Editing a minibinder against a putative pre-16S rRNA nuclease

The surface our binder covered was mostly helical, with a little strand and loop at its edges, and it mixed nonpolar side chains with charged ones. It belonged to a putative pre-16S rRNA nuclease from Pseudomonadota.

Here is the target sequence: MNINKFKNKIIKNKPLLGIDFGEKRIGLALSDSLLMIASPYKIVYSVKEFDAEIQKLDLGGVIVGYPLQMNGEEGEIAKKARAFGDRIYTKFKLPIFLKDERLSSCAVERMMIEEFDLSREKRKKAIDKNAAAFILQGFLDQLSNIKE

And here is the 64-residue starting binder: MSNLSKEQVAELRAEVAKELKETFPGVEKPSKEQIGDFLLEMMDKYPPAFIYHIQDFLVSVLNQ

Here is the predicted structure of the unmutated complex.
Amino acid sequence: MNINKFKNKIIKNKPLLGIDFGEKRIGLALSDSLLMIASPYKIVYSVKEFDAEIQKLDLGGVIVGYPLQMNGEEGEIAKKARAFGDRIYTKFKLPIFLKDERLSSCAVERMMIEEFDLSREKRKKAIDKNAAAFILQGFLDQLSNIKE
Amino acid sequence: MSNLSKEQVAELRAEVAKELKETFPGVEKPSKEQIGDFLLEMMDKYPPAFIYHIQDFLVSVLNQ
């Protein structure tokens, strides 16, 4: 889906949900209602837990991380993330955007390595904990650059 | 990049500078390793939009 079409479908003045989909855990992030700042929200460990959480939330739309391979091909995890997004649309009738993750936290992690010499273990832990928020913030930044 | 105003960035940088000094009292110039560990602590406190600015600030501290 094109970002302009998605923007036209979101419910105004409501937060967006960001999702880092995984088979064993699903990371969640929320934006403010003005669509400026993303923050980590929760990690859930099943689709059942996810459904319970989304029913509590009053959302304008949903951003699902789309972990394409670097060559742009859809691998198995990317297929599952897309299917998860399709399920949310079907079940909850919320607009869905698949956010290409190939560069989502890359700049932050590069600085961790080059400027601060952080170990792989420390970087992975910090990035994994914040993955959904980085995905959502990347989308919010992309959204803010669109002229109306 | 960032949805923060110049004023919000200045306030953030001032607060982070204060936290850095409190984390390493009596240390005039923290080591690269100390700054790296501090960044990880800040990632637990601040959202991504703020982290981009915090990283920029911490690079400036290393280059002083």
């Amino acid at each position: 889906m094109n970002i302009n079409k998605f923007k036209n479908k979101i419910i105004k003045n409501k937060p967006l949900l960001g999702i880092d989909f995984g088979e064993k855990r699903i990371g969640l992030a929320l934006s403010d209602s003005l669509l400026m700042i993303a923050s980590p929200y929760k990690i859930v460990y099943s689709v059942k837990e996810f459904d319970a959480e989304i029913q509590k939330l009053d959302l304008g739309g949903v951003i699902v991380g789309y972990p394409l391979q670097m060559n742009g091909e859809e691998g198995e995890i990317a297929k599952k993330a897309r299917a998860f997004g399709d399920r949310i649309y079907t079940k909850f009738k919320l607009p869905i955007f698949l956010k290409d993750e190939r560069l989502s936290s890359c700049a932050v992690e590069r600085m961790m390595i080059e400027e601060f010499d952080l170990s792989r273990e420390k970087r992975k832990k910090a990035i994994d904990k914040n993955a959904a928020a980085f995905i959502l913030q990347g989308f919010l930044d992309q959204l803010s650059n669109i002229k109306e | 990049m960032s949805n923060l105003s110049k004023e919000q960035v200045a306030e953030l940088r001032a607060e982070v500078a204060k936290e850095l000094k409190e984390t390493f009292p009596g240390v005039e110039k923290p080591s690269k390793e100390q700054i790296g560990d501090f960044l990880l602590e800040m990632m637990d406190k601040y959202p991504p939009a703020f982290i981009y600015h915090i990283q920029d600030f911490l690079v400036s501290v290393l280059n002083q």

All the complexes were modeled, and every outcome was predicted rather than measured.

At the start, the binder's second and third helices supplied most of the contacts. Its I35, L39, L58, V59 and L62 gathered around the target's F116, while its D37 and D44 formed salt bridges with the target's K122 and K129.

We began with L40F, in the second helix, and for this variant we'd expect weaker binding than the starting design's. The leucine had rested against the target's L118 and K122, whereas the phenylalanine version could not be placed with confidence. A rigid ring may have been too bulky there, and the leucine stayed.

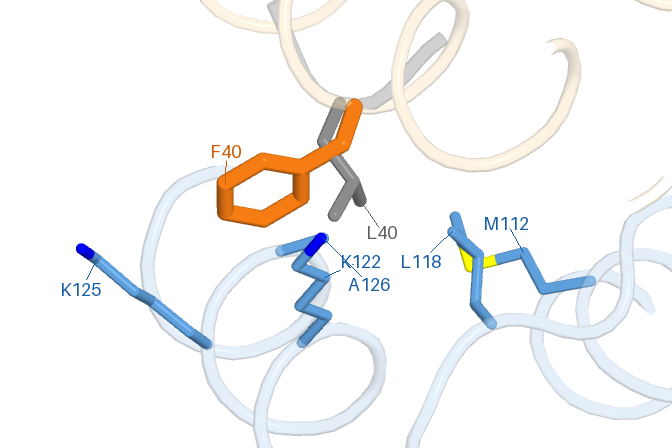
L40F, with the old side chain gray, the new one orange, and target residues including L118 and K122 blue. Here and below, any dashes link polar atoms that lie close in one sampled model; the text goes by what most predictions agree on, which may be fewer bonds.

With D37L and M43F together, the complex was predicted to form less readily. The first edit removed the charge that paired with the target's K122, and the second put a ring where flexible methionine had met the target's M112, A126 and F134. No reliable pose emerged. Either edit could have been responsible, and neither was kept.

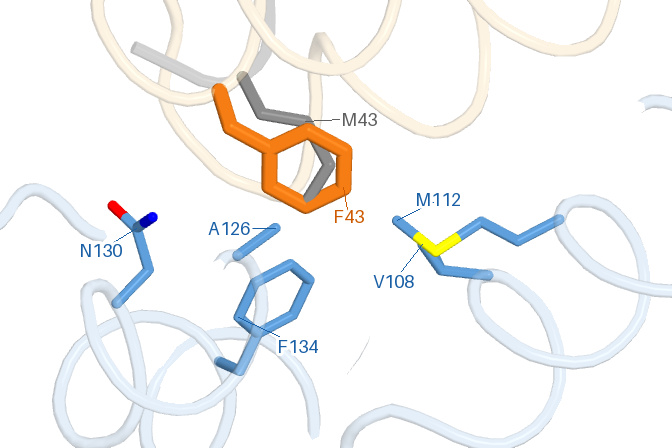
M43F beside target residues M112, A126 and F134.

Following P48V, at the start of the third helix, predicted binding was enhanced. Proline had touched the target's A133, F134 and Q137, and valine held those contacts while also reaching N130, perhaps because its branched side chain filled the space better. Elsewhere, the binder's I51 picked up the target's V108 and its Q55 the target's F116, while its N3 let go of the target's M36. This became the best design so far.

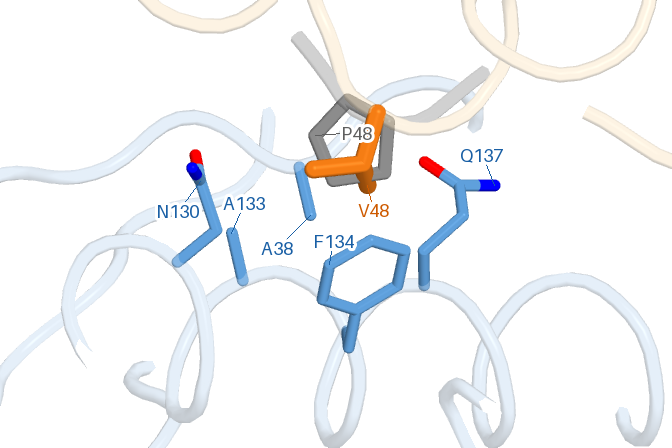
P48V with target residues N130, A133, F134 and Q137.

Incorporating G36L, in the second helix, was predicted to reduce affinity sharply. Glycine had only grazed the target's F116 and L118, and with leucine there was no convincing complex. The gap was probably too narrow for so large a side chain, and the edit was dropped.

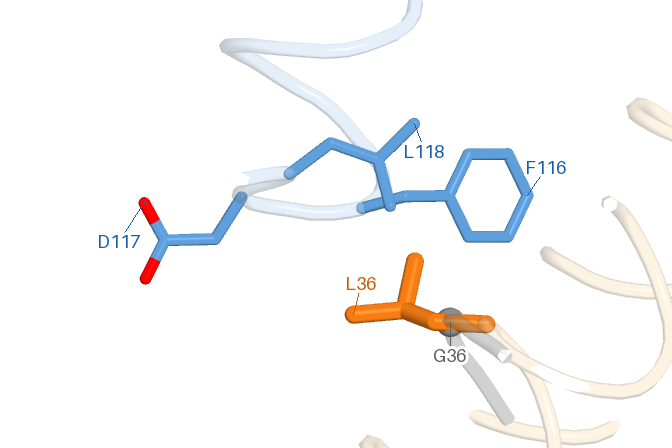
G36L near the target's F116, D117 and L118.

The combination of S2D, L39P, M43Y and D44Q appeared to impair modeled binding severely, and it was discarded. The binder's S2 had hardly met the target, but its L39 had leaned on the target's F116, its M43 had sat among nonpolar residues, and its D44 had paired with the target's K129. The variant had no dependable pose. Proline within a helix was a natural suspect, since it cannot donate a backbone hydrogen bond, but its effect was not isolated.

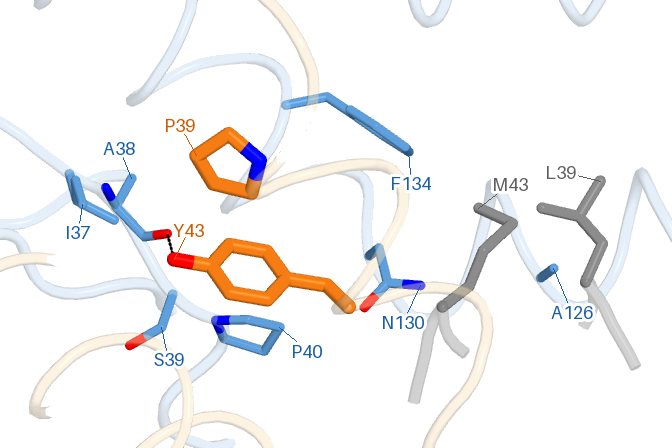
M43Y and L39P, with target residues including I37, A126 and F134.

In terms of predicted binding, S2Y was a step backward from the best design so far. In the binder's opening loop, serine had just brushed the target's D141. Tyrosine lay against the target's M36 and I37, with a backbone hydrogen bond to D141, while the binder's I51 lost the target's V108. These contacts did not readily explain the decline. Serine remained.

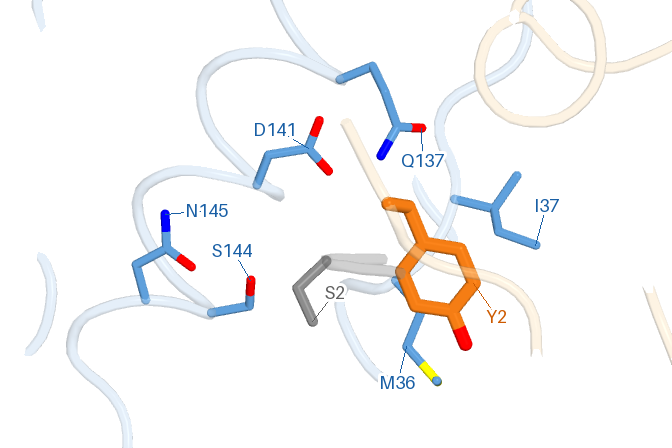
S2Y alongside target residues M36, I37 and D141.

For the L39A variant, we'd expect binding to be far weaker than that of the best design so far. Leucine had reached from the second helix to the target's F116, and trimming it to alanine left the binder's placement uncertain. Because alanine suits helices well, lost nonpolar packing was the likelier cause, a loss the earlier proline may have shared. Leucine was retained.

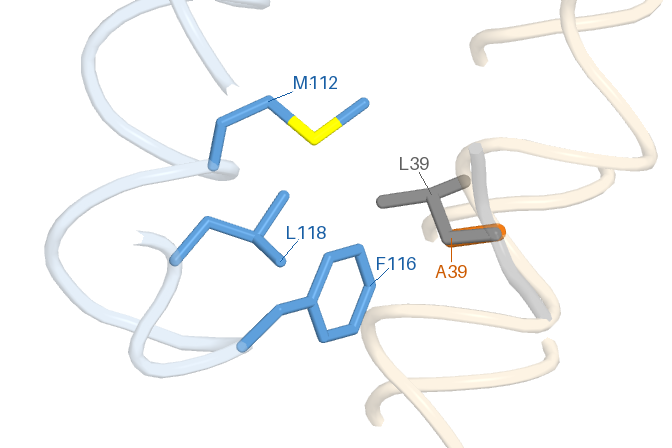
L39A with the target's M112, F116 and L118.

When the binder underwent L58N, its complex was predicted to form much less readily. This leucine had met the target's F116 from the third helix, and the asparagine version found no trustworthy pose. A polar amide is costly to bury and was presumably a poor partner for that ring. The edit was set aside.

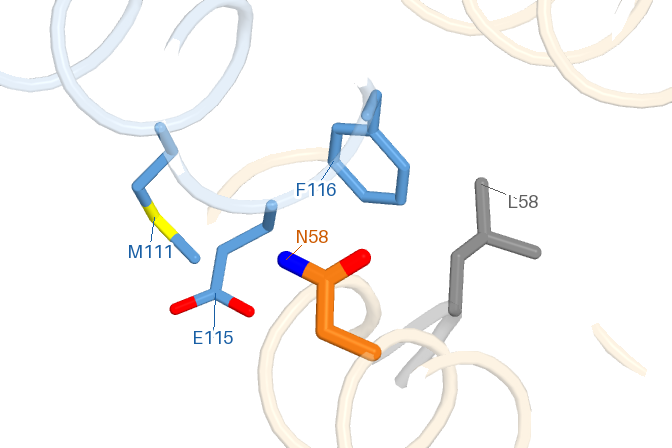
L58N laid onto the earlier design's pose, near target residues M111, E115 and F116.

Following Q55M, also in the third helix, computed binding was enhanced. Glutamine had hydrogen-bonded to the backbone of the target's V108 and touched V108, M111 and F116. Methionine gave up the bond, kept those neighbors and added M112, although the binder's I51 slipped off the target's V108. In such greasy surroundings, a flexible nonpolar chain was apparently worth more than the hydrogen bond. We carried it forward.

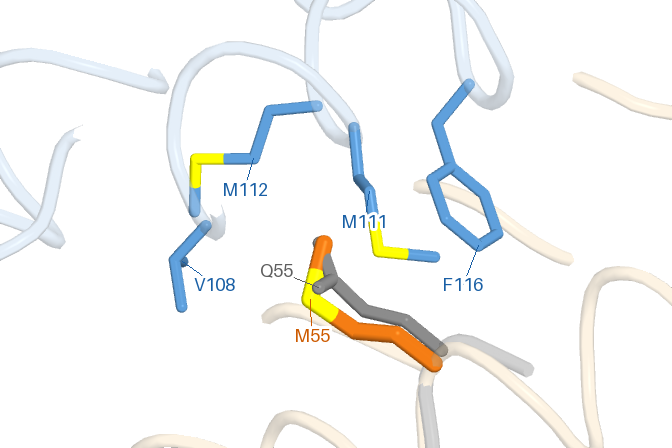
Q55M among target residues V108, M111, M112 and F116.

Incorporating L40K, D44G, Y52T and M55I was expected to reduce affinity greatly. Lysine brought a positive charge to a site beside the target's K122, and glycine removed the salt bridge to its K129. Threonine and isoleucine replaced longer side chains that had both touched the target's M111. With no credible pose, the blame could not be divided, and none of these edits was kept.

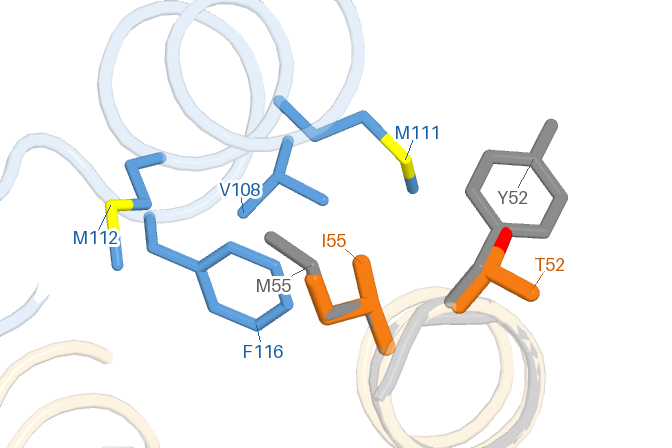
M55I and Y52T laid onto the earlier design's pose, with the target's V108, M111, M112 and F116.

Together, M1P and G36A appeared to improve predicted binding. At the binder's tip, methionine had skimmed the target's V108 and D141, and proline made no lasting contact. Alanine, however, settled against the target's L118, which glycine had scarcely reached. A methyl group plausibly fitted where leucine had not, though the pairing kept us from crediting alanine alone. Both edits joined the best design so far.

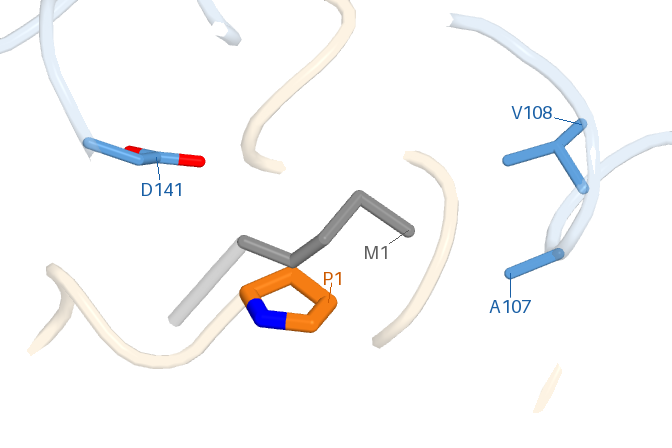
M1P with target residues A107, V108 and D141.

In terms of expected binding, K18R was neither a clear gain nor a clear loss. This position lay in the first helix, where neither lysine nor arginine made steady contact with the target, and the charge was unchanged. Lysine stayed.

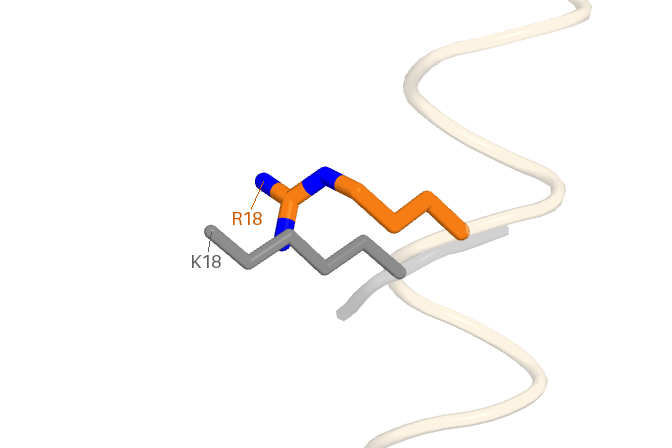
K18R, with no target residue near enough to be drawn.

For the variant with F50Y, Y52I, H53Y and D56E, all in the third helix, we'd expect stronger binding than that of the best design so far. The binder's Y50 rested on the target's I37, which phenylalanine had by then only grazed. Its I52 kept the target's M111 and added A107, and its I51 regained the target's V108. Position 53 still had no steady contact, and position 56 still just brushed the target's M111. Closer packing may explain the gain, but no edit was tested alone. All four were carried forward.

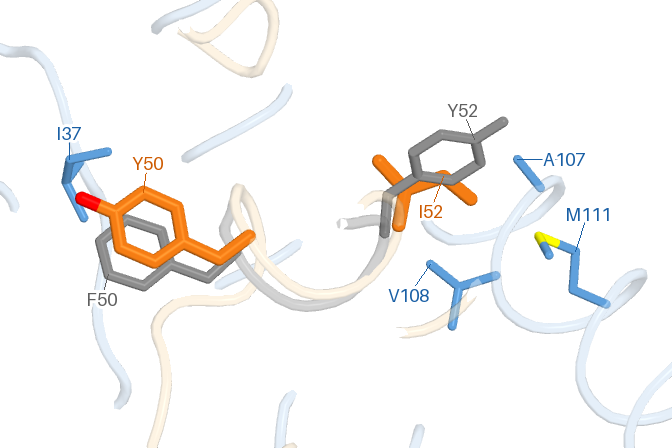
Y52I and F50Y beside the target's I37, A107, V108 and M111.

With L40M, the complex was predicted to form less readily. Methionine kept the target's K122 but traded L118 for A126, and the binder's A36 lost the target's L118 as well. Taken with the phenylalanine result, this suggested that leucine's shape mattered beyond its being nonpolar, and leucine again remained.

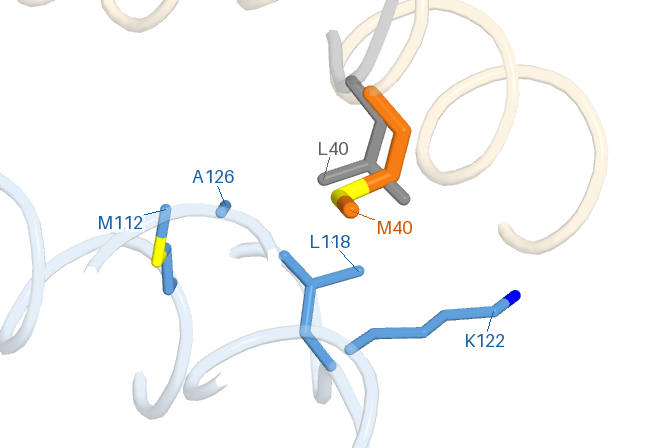
L40M with target residues M112, L118, K122 and A126.

Following P1Y, K32E, A49L and V59L, modeled binding was greatly reduced. In the best design so far, P1 had come to rest on the target's M36 and S144, and K32 formed a salt bridge with the target's D117. The binder's A49 touched the target's Q137, and its V59 the target's E115 and F116. The variant could not be reliably placed and was dropped. Charge repulsion at position 32 was one possible cause, and crowding by the larger side chains another.

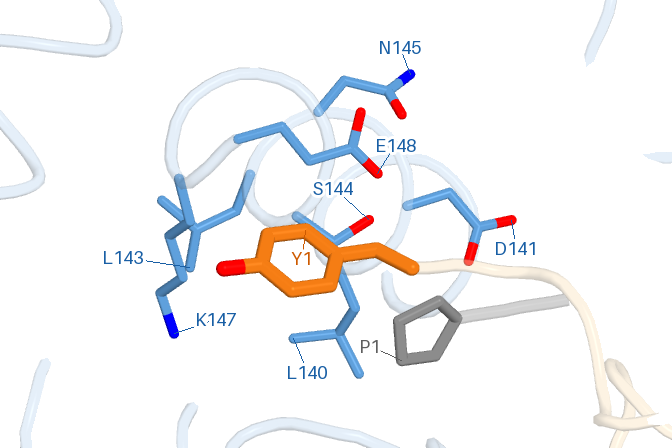
P1Y laid onto the earlier design's pose, near target residues including D141, S144 and N145.

Incorporating L62V, late in the third helix, was predicted to reduce affinity. Leucine had reached the target's F116, while valine, probably too short, held no steady contact. The binder's K32 picked up that ring, but apparently did not make up the difference, so leucine stayed.

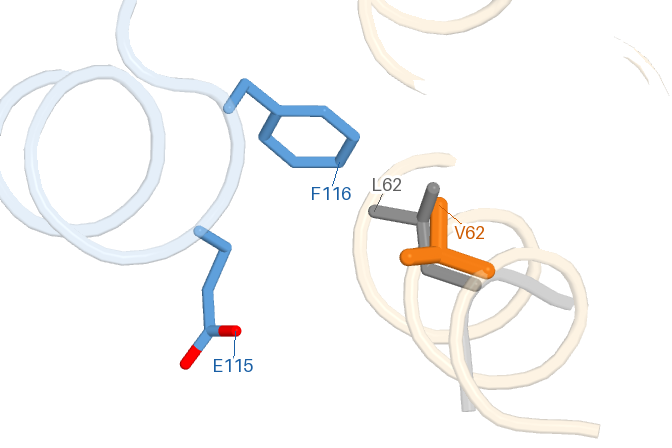
L62V near the target's E115 and F116.

The best design overall therefore carried M1P, G36A, P48V, F50Y, Y52I, H53Y, Q55M and D56E. It was predicted to bind far better than the start, and its interface was modeled with confidence.

Here is its sequence: PSNLSKEQVAELRAEVAKELKETFPGVEKPSKEQIADFLLEMMDKYPVAYIIYIMEFLVSVLNQ

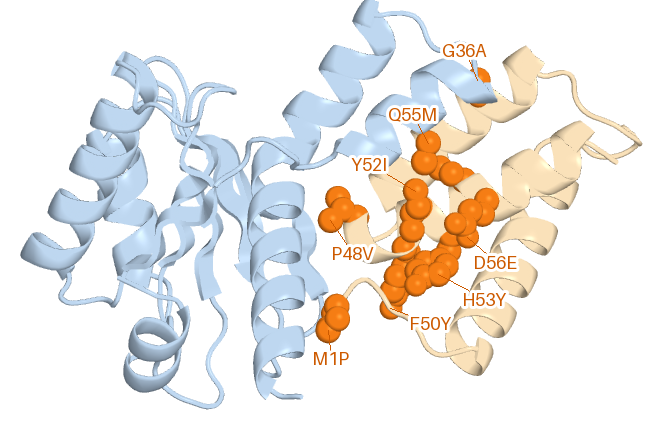
The whole final complex, with the target pale blue, the binder pale orange, and side chains that differ from the start as orange spheres.

So what did this target want? Above all, the predictions favored a nonpolar cradle for its F116, built from the binder's I35, L39, M55, L58, V59 and L62. They preferred methionine to glutamine at binder position 55, valine to proline at 48, and leucine at 40, against the target's L118 and K122. With less certainty, because these edits arrived in groups, they favored a small alanine at 36, tyrosine at 50 and isoleucine at 52.

The favored binder also kept M43 against the target's M112 and A126, and used K32, D37 and D44 to complement the target's D117, K122 and K129, though none of those binder positions was edited alone. What the predictions discouraged was a bulky side chain at binder position 2 or 36, a different shape at 40, and shorter or polar replacements for the leucines around the target's F116.